# Swapping side chains on a minibinder for thiamine-phosphate synthase

The target is thiamine-phosphate synthase from Actinomycetes, an enzyme of vitamin B1 biosynthesis. Its site combines greasy helical surfaces with charged side chains and neighbouring loops, which a 69-residue minibinder meets mainly with two helices.

Target sequence: MDSSLPLGRLHVITDTRPGADPVRVARAALAAGAPVLQVRVADHHTDREAFDLTLTLVELCREYGATCLVNDRLHVALAVGADGGHVGAHDLPVHAARVVLGGTAVIGGTCRNPEAARALRRAGASYLGAGPAFATTTKDGLPEPIGPGAIGRIAAAVDIPVIGIGGVTAATAGELIEAGAHGVAVVGAISLAPDPYAATRELLDVVERAARQRGRSR

Starting binder: RRRRADFSFQLSFDRDGHVVEFEVEFDDSEAVRLLVEFIAERLKRKGGKGITKEEVRDAVEILARALDR

A model of the two together, with the target as the first chain:
């Protein structure tokens, strides 16, 4: 990824658990200024359901000028014309994702340590998700949190953006930026908020302030 | 005219409608091969979670749309 084309500092990841209203939440987050939406659809949903939701959300992202990424289901990403995708340890490898999505796509990979980060960078990742940063109940089966220090070491190991994820809230996001993360990704901090618009504004203010402070210290 | 990869799917189902075998023949586009293998592995992972013929059809339809772009 060209470092002069800024990837946004707040990635809003959709929540498709029962009772969630991902279109309403995403609209509120985008209206509040969320720069990146990652469409994540739980495994129990069909590819038809994922396609229908993603088609709606890519158009919404276009309306607000936000980057639209698709988690896991890269055939859906291609079918709807998303800006790219994000793959985890059990998904298509990053090098394969690059072949599938092409040279201009934004492709993220997940890592937990500097060695993995360097490997994903070499494989063609545009950015990395690093985590889980903190304990979280939004996703079951996650390994132990790695904390801000490990996120910082990952960010120092590569020349592409590192996005801290897992248990991130407005209270904790700034710490990740100070440690060296480019930005953060959230699910529950917005999807479970009574007012997703206000929650998004708060998170944007936190990450933008922390990034400015880090830039002044340099 | 934009060139499309040719492929075909061969699927086997058990008596409960779950996928037990997924075979693909396609021309040599690396991107098509990787996408098809990815979908096949996803379907195998979900086999014990109630994967149906309809879910397979949806995935194949989405893949076809992706390849036509």
């Amino acid at each position: 990824m060209d470092s002069s084309l800024p990837l946004g500092r707040l990635h809003v990841i959709t929540d498709t658990r029962p009772g969630a209203d991902p279109v309403r939440v995403a609209r509120a987050a985008l209206a509040a200024g969320a720069p990146v939406l990652q469409v994540r659809v739980a495994d129990h949903h069909t590819d038809r359901e994922a396609f229908d939701l993603t088609l709606t959300l890519v158009e919404l992202c276009r309306e607000y000028g936000a980057t639209c990424l698709v988690n896991d289901r890269l055939h859906v990403a291609l079918a709807v014309g998303a800006d790219g995708g994000h793959v985890g340890a059990h998904d298509l490898p990053v090098h394969a994702a690059r072949v599938v999505l092409g040279g201009t796509a934004v492709i993220g990979g997940t890592c937990r340590n500097p060695e993995a980060a360097r490997a994903l960078r070499r494989a063609g990742a545009s950015y990395l998700g690093a985590g889980p940063a903190f304990a979280t109940t939004t996703k079951d089966g996650l390994p132990e949190p790695i904390g801000p220090g490990a996120i910082g070491r990952i960010a120092a190991a590569v020349d592409i953006p590192v996005i801290g994820i897992g248990g991130v809230t407005a209270a904790t996001a700034g710490e990740l930026i100070e440690a060296g993360a480019h930005g953060v990704a959230v699910v529950g901090a917005i999807s479970l908020a009574p007012d997703p618009y206000a929650a998004t504004r708060e998170l944007l203010d936190v990450v933008e302030r922390a990034a400015r402070q880090r830039g002044r210290s340099r | 005219r934009r060139r499309r990869a040719d492929f075909s799917f061969q699927l086997s189902f058990d008596r409960d409608g779950h996928v037990v075998e997924f075979e693909v023949e396609f021309d040599d586009s690396e991107a098509v091969r990787l996408l098809v293998e990815f979908i096949a592995e996803r379907l195998k992972r979900k086999g014990g979670k109630g994967i149906t013929k309809e879910e397979v059809r949806d995935a194949v339809e989405i893949l076809a749309r992706a390849l036509d772009r």

All structures and binding outcomes here come from computation, not experiment. Each step made swaps in the best binder so far, called the working design, and compared the result with it.

## 1. V24A and F26Y

Binder residues V24 and F26, on the second strand, had no lasting contact with the target. Predicted affinity stayed about level. Neither replacement reached the target, and the starting binder remained the working design.

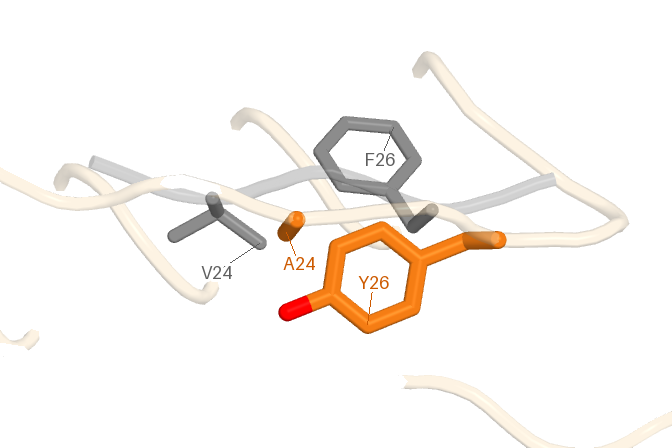
V24A and F26Y, with no target residue nearby; close-ups show old side chains in gray, new ones in orange and target residues in blue. Dashes in these pictures mark polar contacts in a single prediction; some don't hold up in repeat predictions, and the text doesn't count them.

## 2. F38T

F38, on the binder's first helix, lay against target D91 and L92. With threonine there, the modelled interface held steady, and the swap was not kept. T38 only grazed target L92, suggesting that the ring's packing was dispensable.

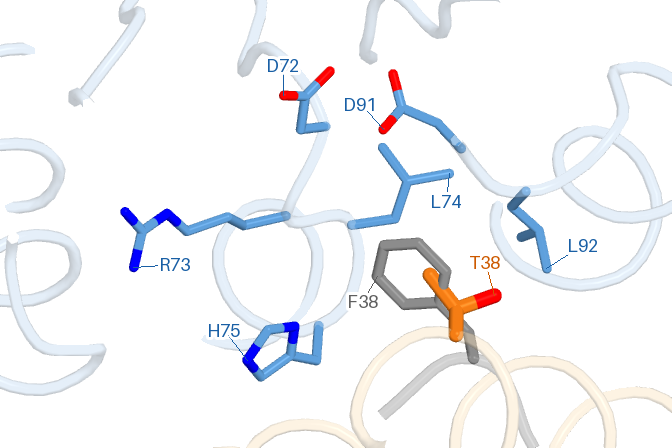
F38T beside target H75, D91 and L92.

## 3. D58E and A66V

On the binder's second helix, D58 formed a salt bridge with target R48, while A66 nestled against target H75, L78 and A79. Predicted affinity fell sharply, and the pair was discarded. No reliable bound arrangement emerged. Branched valine may have crowded its neighbours, or longer glutamate may have misplaced the charge.

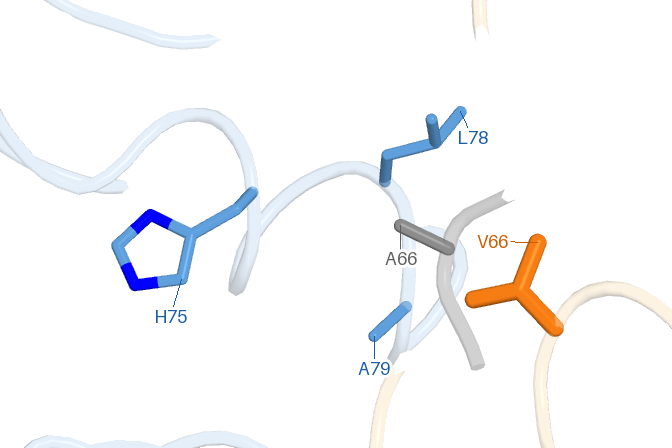
A66V beside target H75, L78 and A79.

## 4. A31D

A31, on the binder's first helix, touched target V99. The aspartate variant was a poorer predicted binder and was dropped. Its placement was uncertain, but a charge pressed against valine would plausibly give up water without gaining a partner.

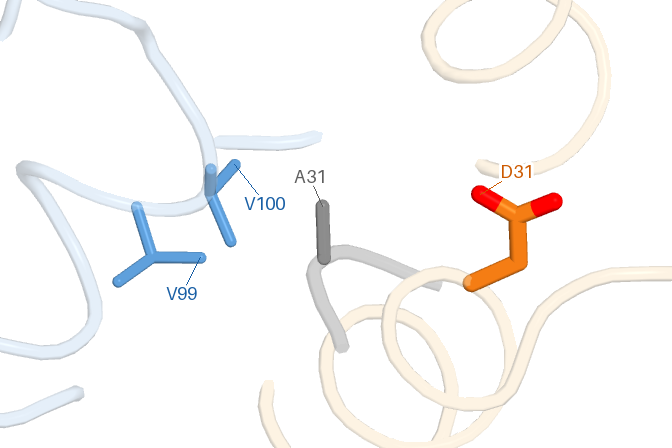
A31D, overlaid on the earlier pose, near target V99 and V100.

## 5. L34Y and A59S

Binder L34 rested on target A96 and V99, while A59, on the second helix, brushed target D47 and H75. The modelled interaction got stronger, and both swaps entered the working design.

Y34 extended the packing to target L92 and V100, and S59 hydrogen-bonded to target D47. Binder R42 also gained a salt bridge to target D43 and a hydrogen bond to the target's H45 backbone. A broad ring suits a greasy patch and a hydroxyl suits a carboxylate, so either swap could have helped.

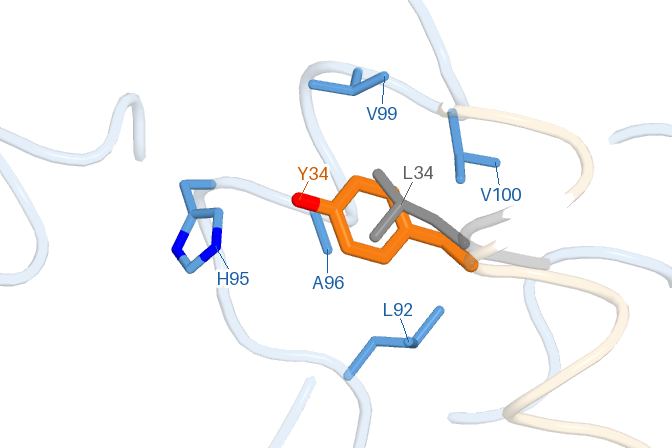
L34Y among target L92, A96, V99 and V100.

## 6. E30Y

E30, on the binder's first helix, leaned on target V99. The modelled interface deteriorated greatly, so the tyrosine was rejected. Y30 scarcely met that valine, and binder R42 lost its backbone hydrogen bond while pairing with target D72. The ring may have shifted the helix, though these changes hardly explain so large a loss.

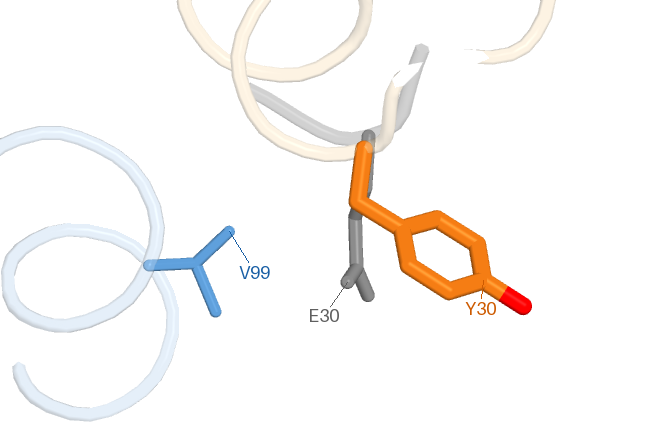
E30Y beside target V99.

## 7. E30D and R45T

Here the binder's E30, against target V99, was shortened, and its R45, salt-bridged to target D43, became threonine. Predicted affinity was essentially unchanged, and neither swap was retained. D30 made only glancing contact, and target D43 lost its bridges to binder positions 42 and 45. Those pairings apparently contributed little.

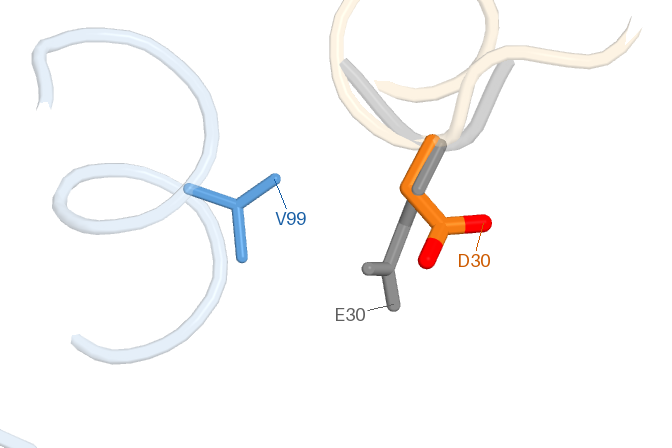
E30D beside target V99.

## 8. Y34H and D58N

Binder Y34 covered target L92, A96, V99 and V100, and D58 paired with target R48. The modelled interaction got weaker, and the pair was set aside. The smaller, more polar H34 no longer reached target L92 or V100, while N58 touched R48 without a salt bridge. Either loss could have mattered.

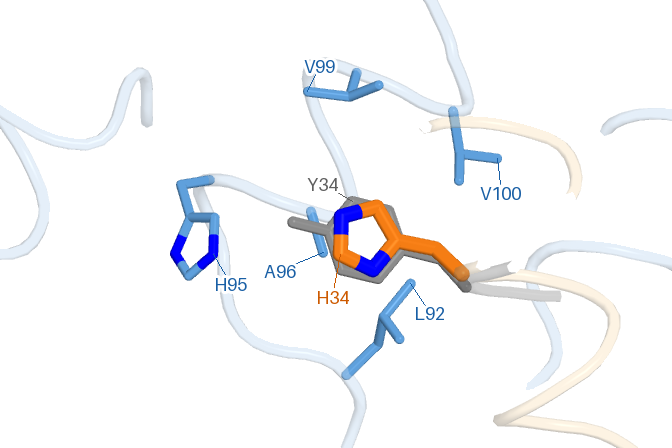
Y34H among target L92, A96, V99 and V100.

## 9. D58N

This step changed only binder D58, the charged partner of target R48. Predicted affinity fell, so the aspartate stayed. Asparagine, similar in size but neutral, preserved the packing and lost the salt bridge, which points to the charge as the useful feature. Binder R42 also lost its backbone hydrogen bond.

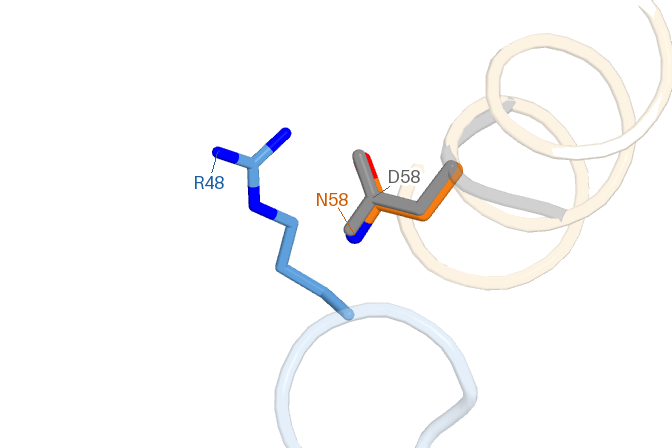
D58N beside target R48.

## 10. A31F and K46F

On the binder's first helix, A31 touched target V99 and V100, and K46 hydrogen-bonded to the target's H44 backbone. The result was a poorer predicted binder and was not adopted.

F31 additionally reached target L78 and F46 lay on target D43, but the backbone hydrogen bonds from binder positions 42 and 46 disappeared. The extra greasy contact perhaps failed to repay those polar losses.

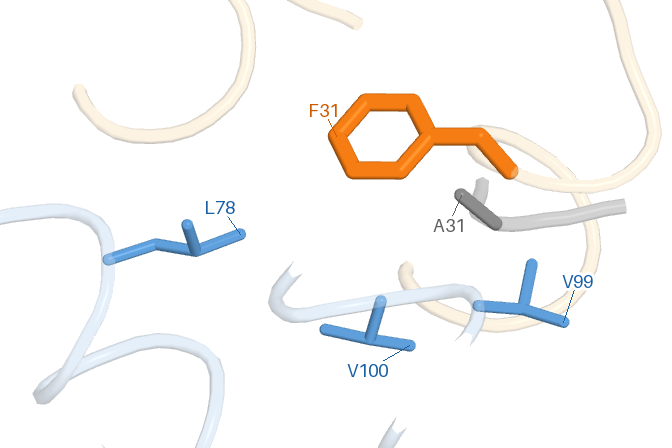
A31F beside target L78, V99 and V100.

## 11. L35I and S59N

Binder L35, on the first helix, sat among target L74, H75 and V100, while S59 hydrogen-bonded to target D47. The modelled interaction became far weaker, and both swaps were abandoned. The variant had no dependable docking position. Isoleucine branches nearer the backbone than leucine, and asparagine is bulkier than serine, so either might have spoiled a close fit.

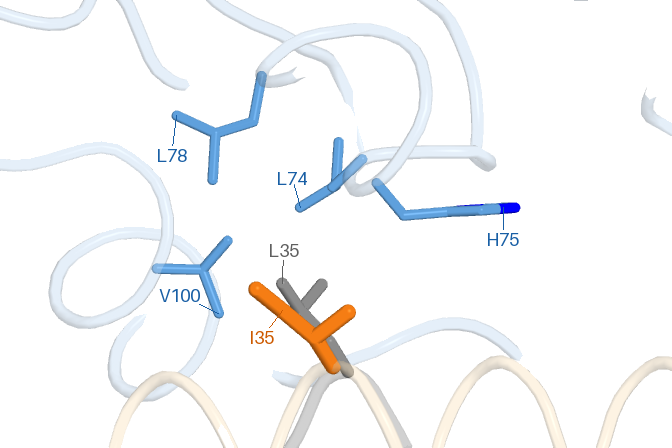
L35I among target L74, H75, L78 and V100.

## 12. V60A

V60, on the binder's second helix, had no persistent target contact. Predicted affinity rose, and alanine joined the working design. A60 did not touch the target either, although binder F38 gained contact with target D72. The effect was presumably indirect, perhaps through how the binder's helices settled, since alanine favors helical structure.

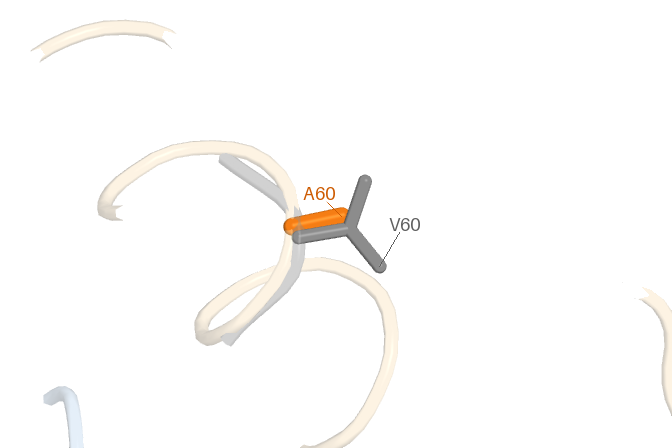
V60A, with no target residue close enough to draw.

## 13. K46R and R65L

Binder K46 bonded to the target's H44 backbone. On the second helix, binder R65 lay against target F51 and A79 and hydrogen-bonded to the latter's backbone. The modelled interface was about as good as before, leaving the working design unchanged. R46 preserved its bond, while L65 kept only the packing, suggesting that a leucine can stand in for arginine's greasy stem.

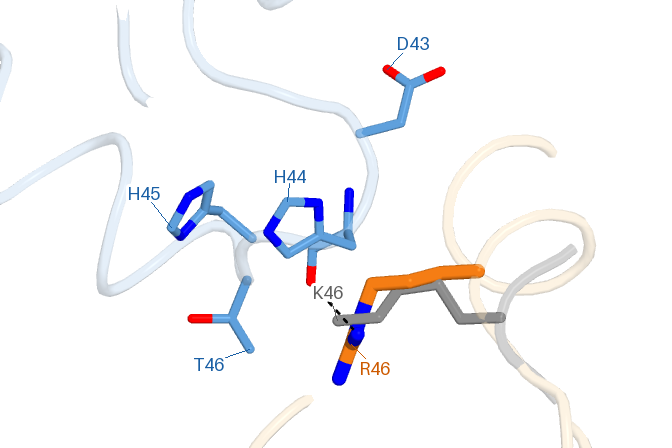
K46R beside target D43, H44, H45 and T46.

## 14. A66Q

Binder A66, tucked against target H75, L78 and A79, became glutamine. This made a much poorer predicted binder, which was discarded. No trustworthy bound structure emerged. As with the valine in step 3, the likeliest reading is that there was little room beyond alanine's methyl group.

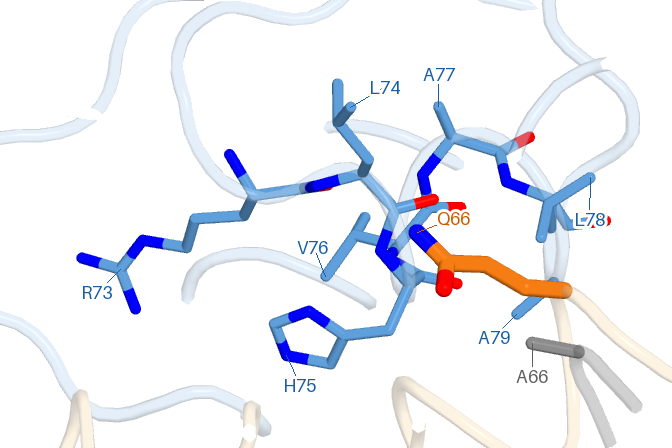
A66Q, overlaid on the earlier pose, near target H75, L78 and A79.

## 15. F38K and K46H

Binder F38 now contacted target D72, R73, H75 and L92, and K46 still held the target's H44 backbone. Predicted affinity barely moved, and the swaps were not carried forward. K38 lay along target D91 and L92 and hydrogen-bonded to the H90 backbone, while H46 bonded to target D43. These loops seemed to offer alternative polar partners.

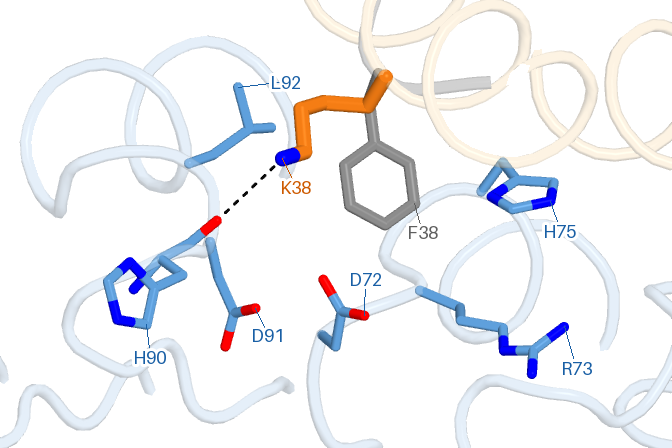
F38K near target H90, D91 and L92.

## 16. I62Y

I62, midway along the binder's second helix, fitted among target D47, F51, H75 and V76. With tyrosine, the modelled interface deteriorated severely, so isoleucine remained. The variant could not be placed with confidence; a long, rigid ring probably overfilled the space.

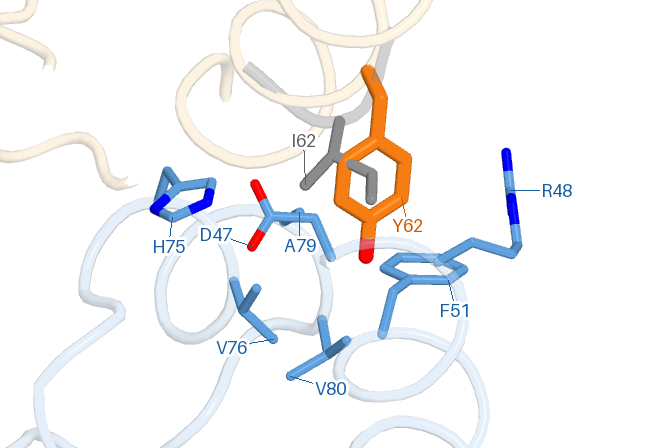
I62Y, overlaid on the earlier pose, among target D47, F51, H75 and V76.

## 17. F26Y and K44R

Neither the binder's strand residue F26 nor its first-helix residue K44 had a stable target contact. The modelled interaction got stronger, and both swaps were kept. Neither new side chain engaged the target, and binder E30 lost contact with target V99, so the contacts do not explain the gain. F26Y had accompanied no change in step 1, but neither swap was tested alone.

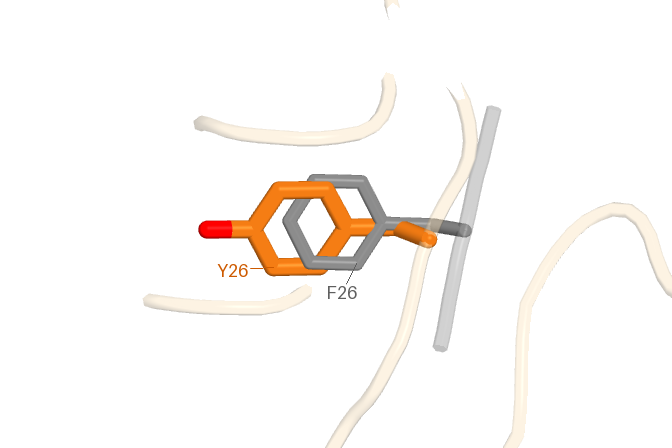
F26Y, with no target residue close enough to draw.

## What this target wants from a binder

The best design came from step 17 and carried F26Y, L34Y, K44R, A59S and V60A. It was a far better predicted binder than the start, with a confidently modelled interface.

Final binder: RRRRADFSFQLSFDRDGHVVEFEVEYDDSEAVRYLVEFIAERLRRKGGKGITKEEVRDSAEILARALDR

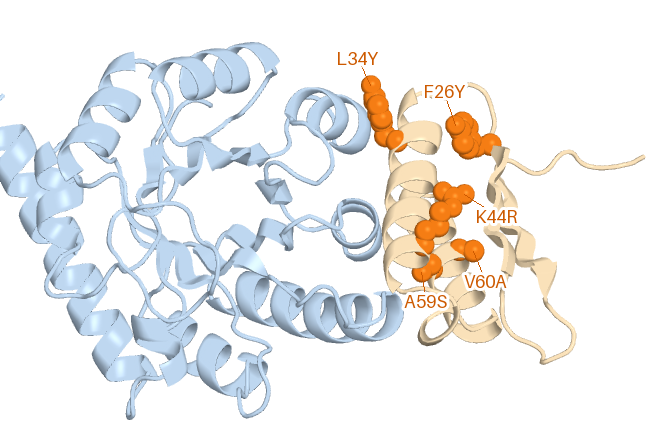
The final complex, with the target pale blue, the binder pale orange and side chains that differ from the start as orange spheres.

The predictions favor a snug, greasy core. On the binder's first helix, that means alanine at 31, leucine at 35 and tyrosine at 34 over the target's patch around V99 and V100, although the evidence for the last two came from paired swaps. On the second, it means isoleucine at 62 by target F51 and V76, and alanine at 66 by target H75, L78 and A79.

Around this core, they favor a negative charge at binder position 58 for target R48, and probably a small hydrogen-bond donor at 59 for target D47. Binder E61 and R42 also made polar contacts but were never varied. Positions 38, 45, 46 and 65 tolerated some alternatives, and residues without target contact, such as 60, could still matter.

The changes to avoid, by these predictions, are extra bulk at binder positions 62 and 66, tyrosine at 30, aspartate at 31 and loss of the charge at 58.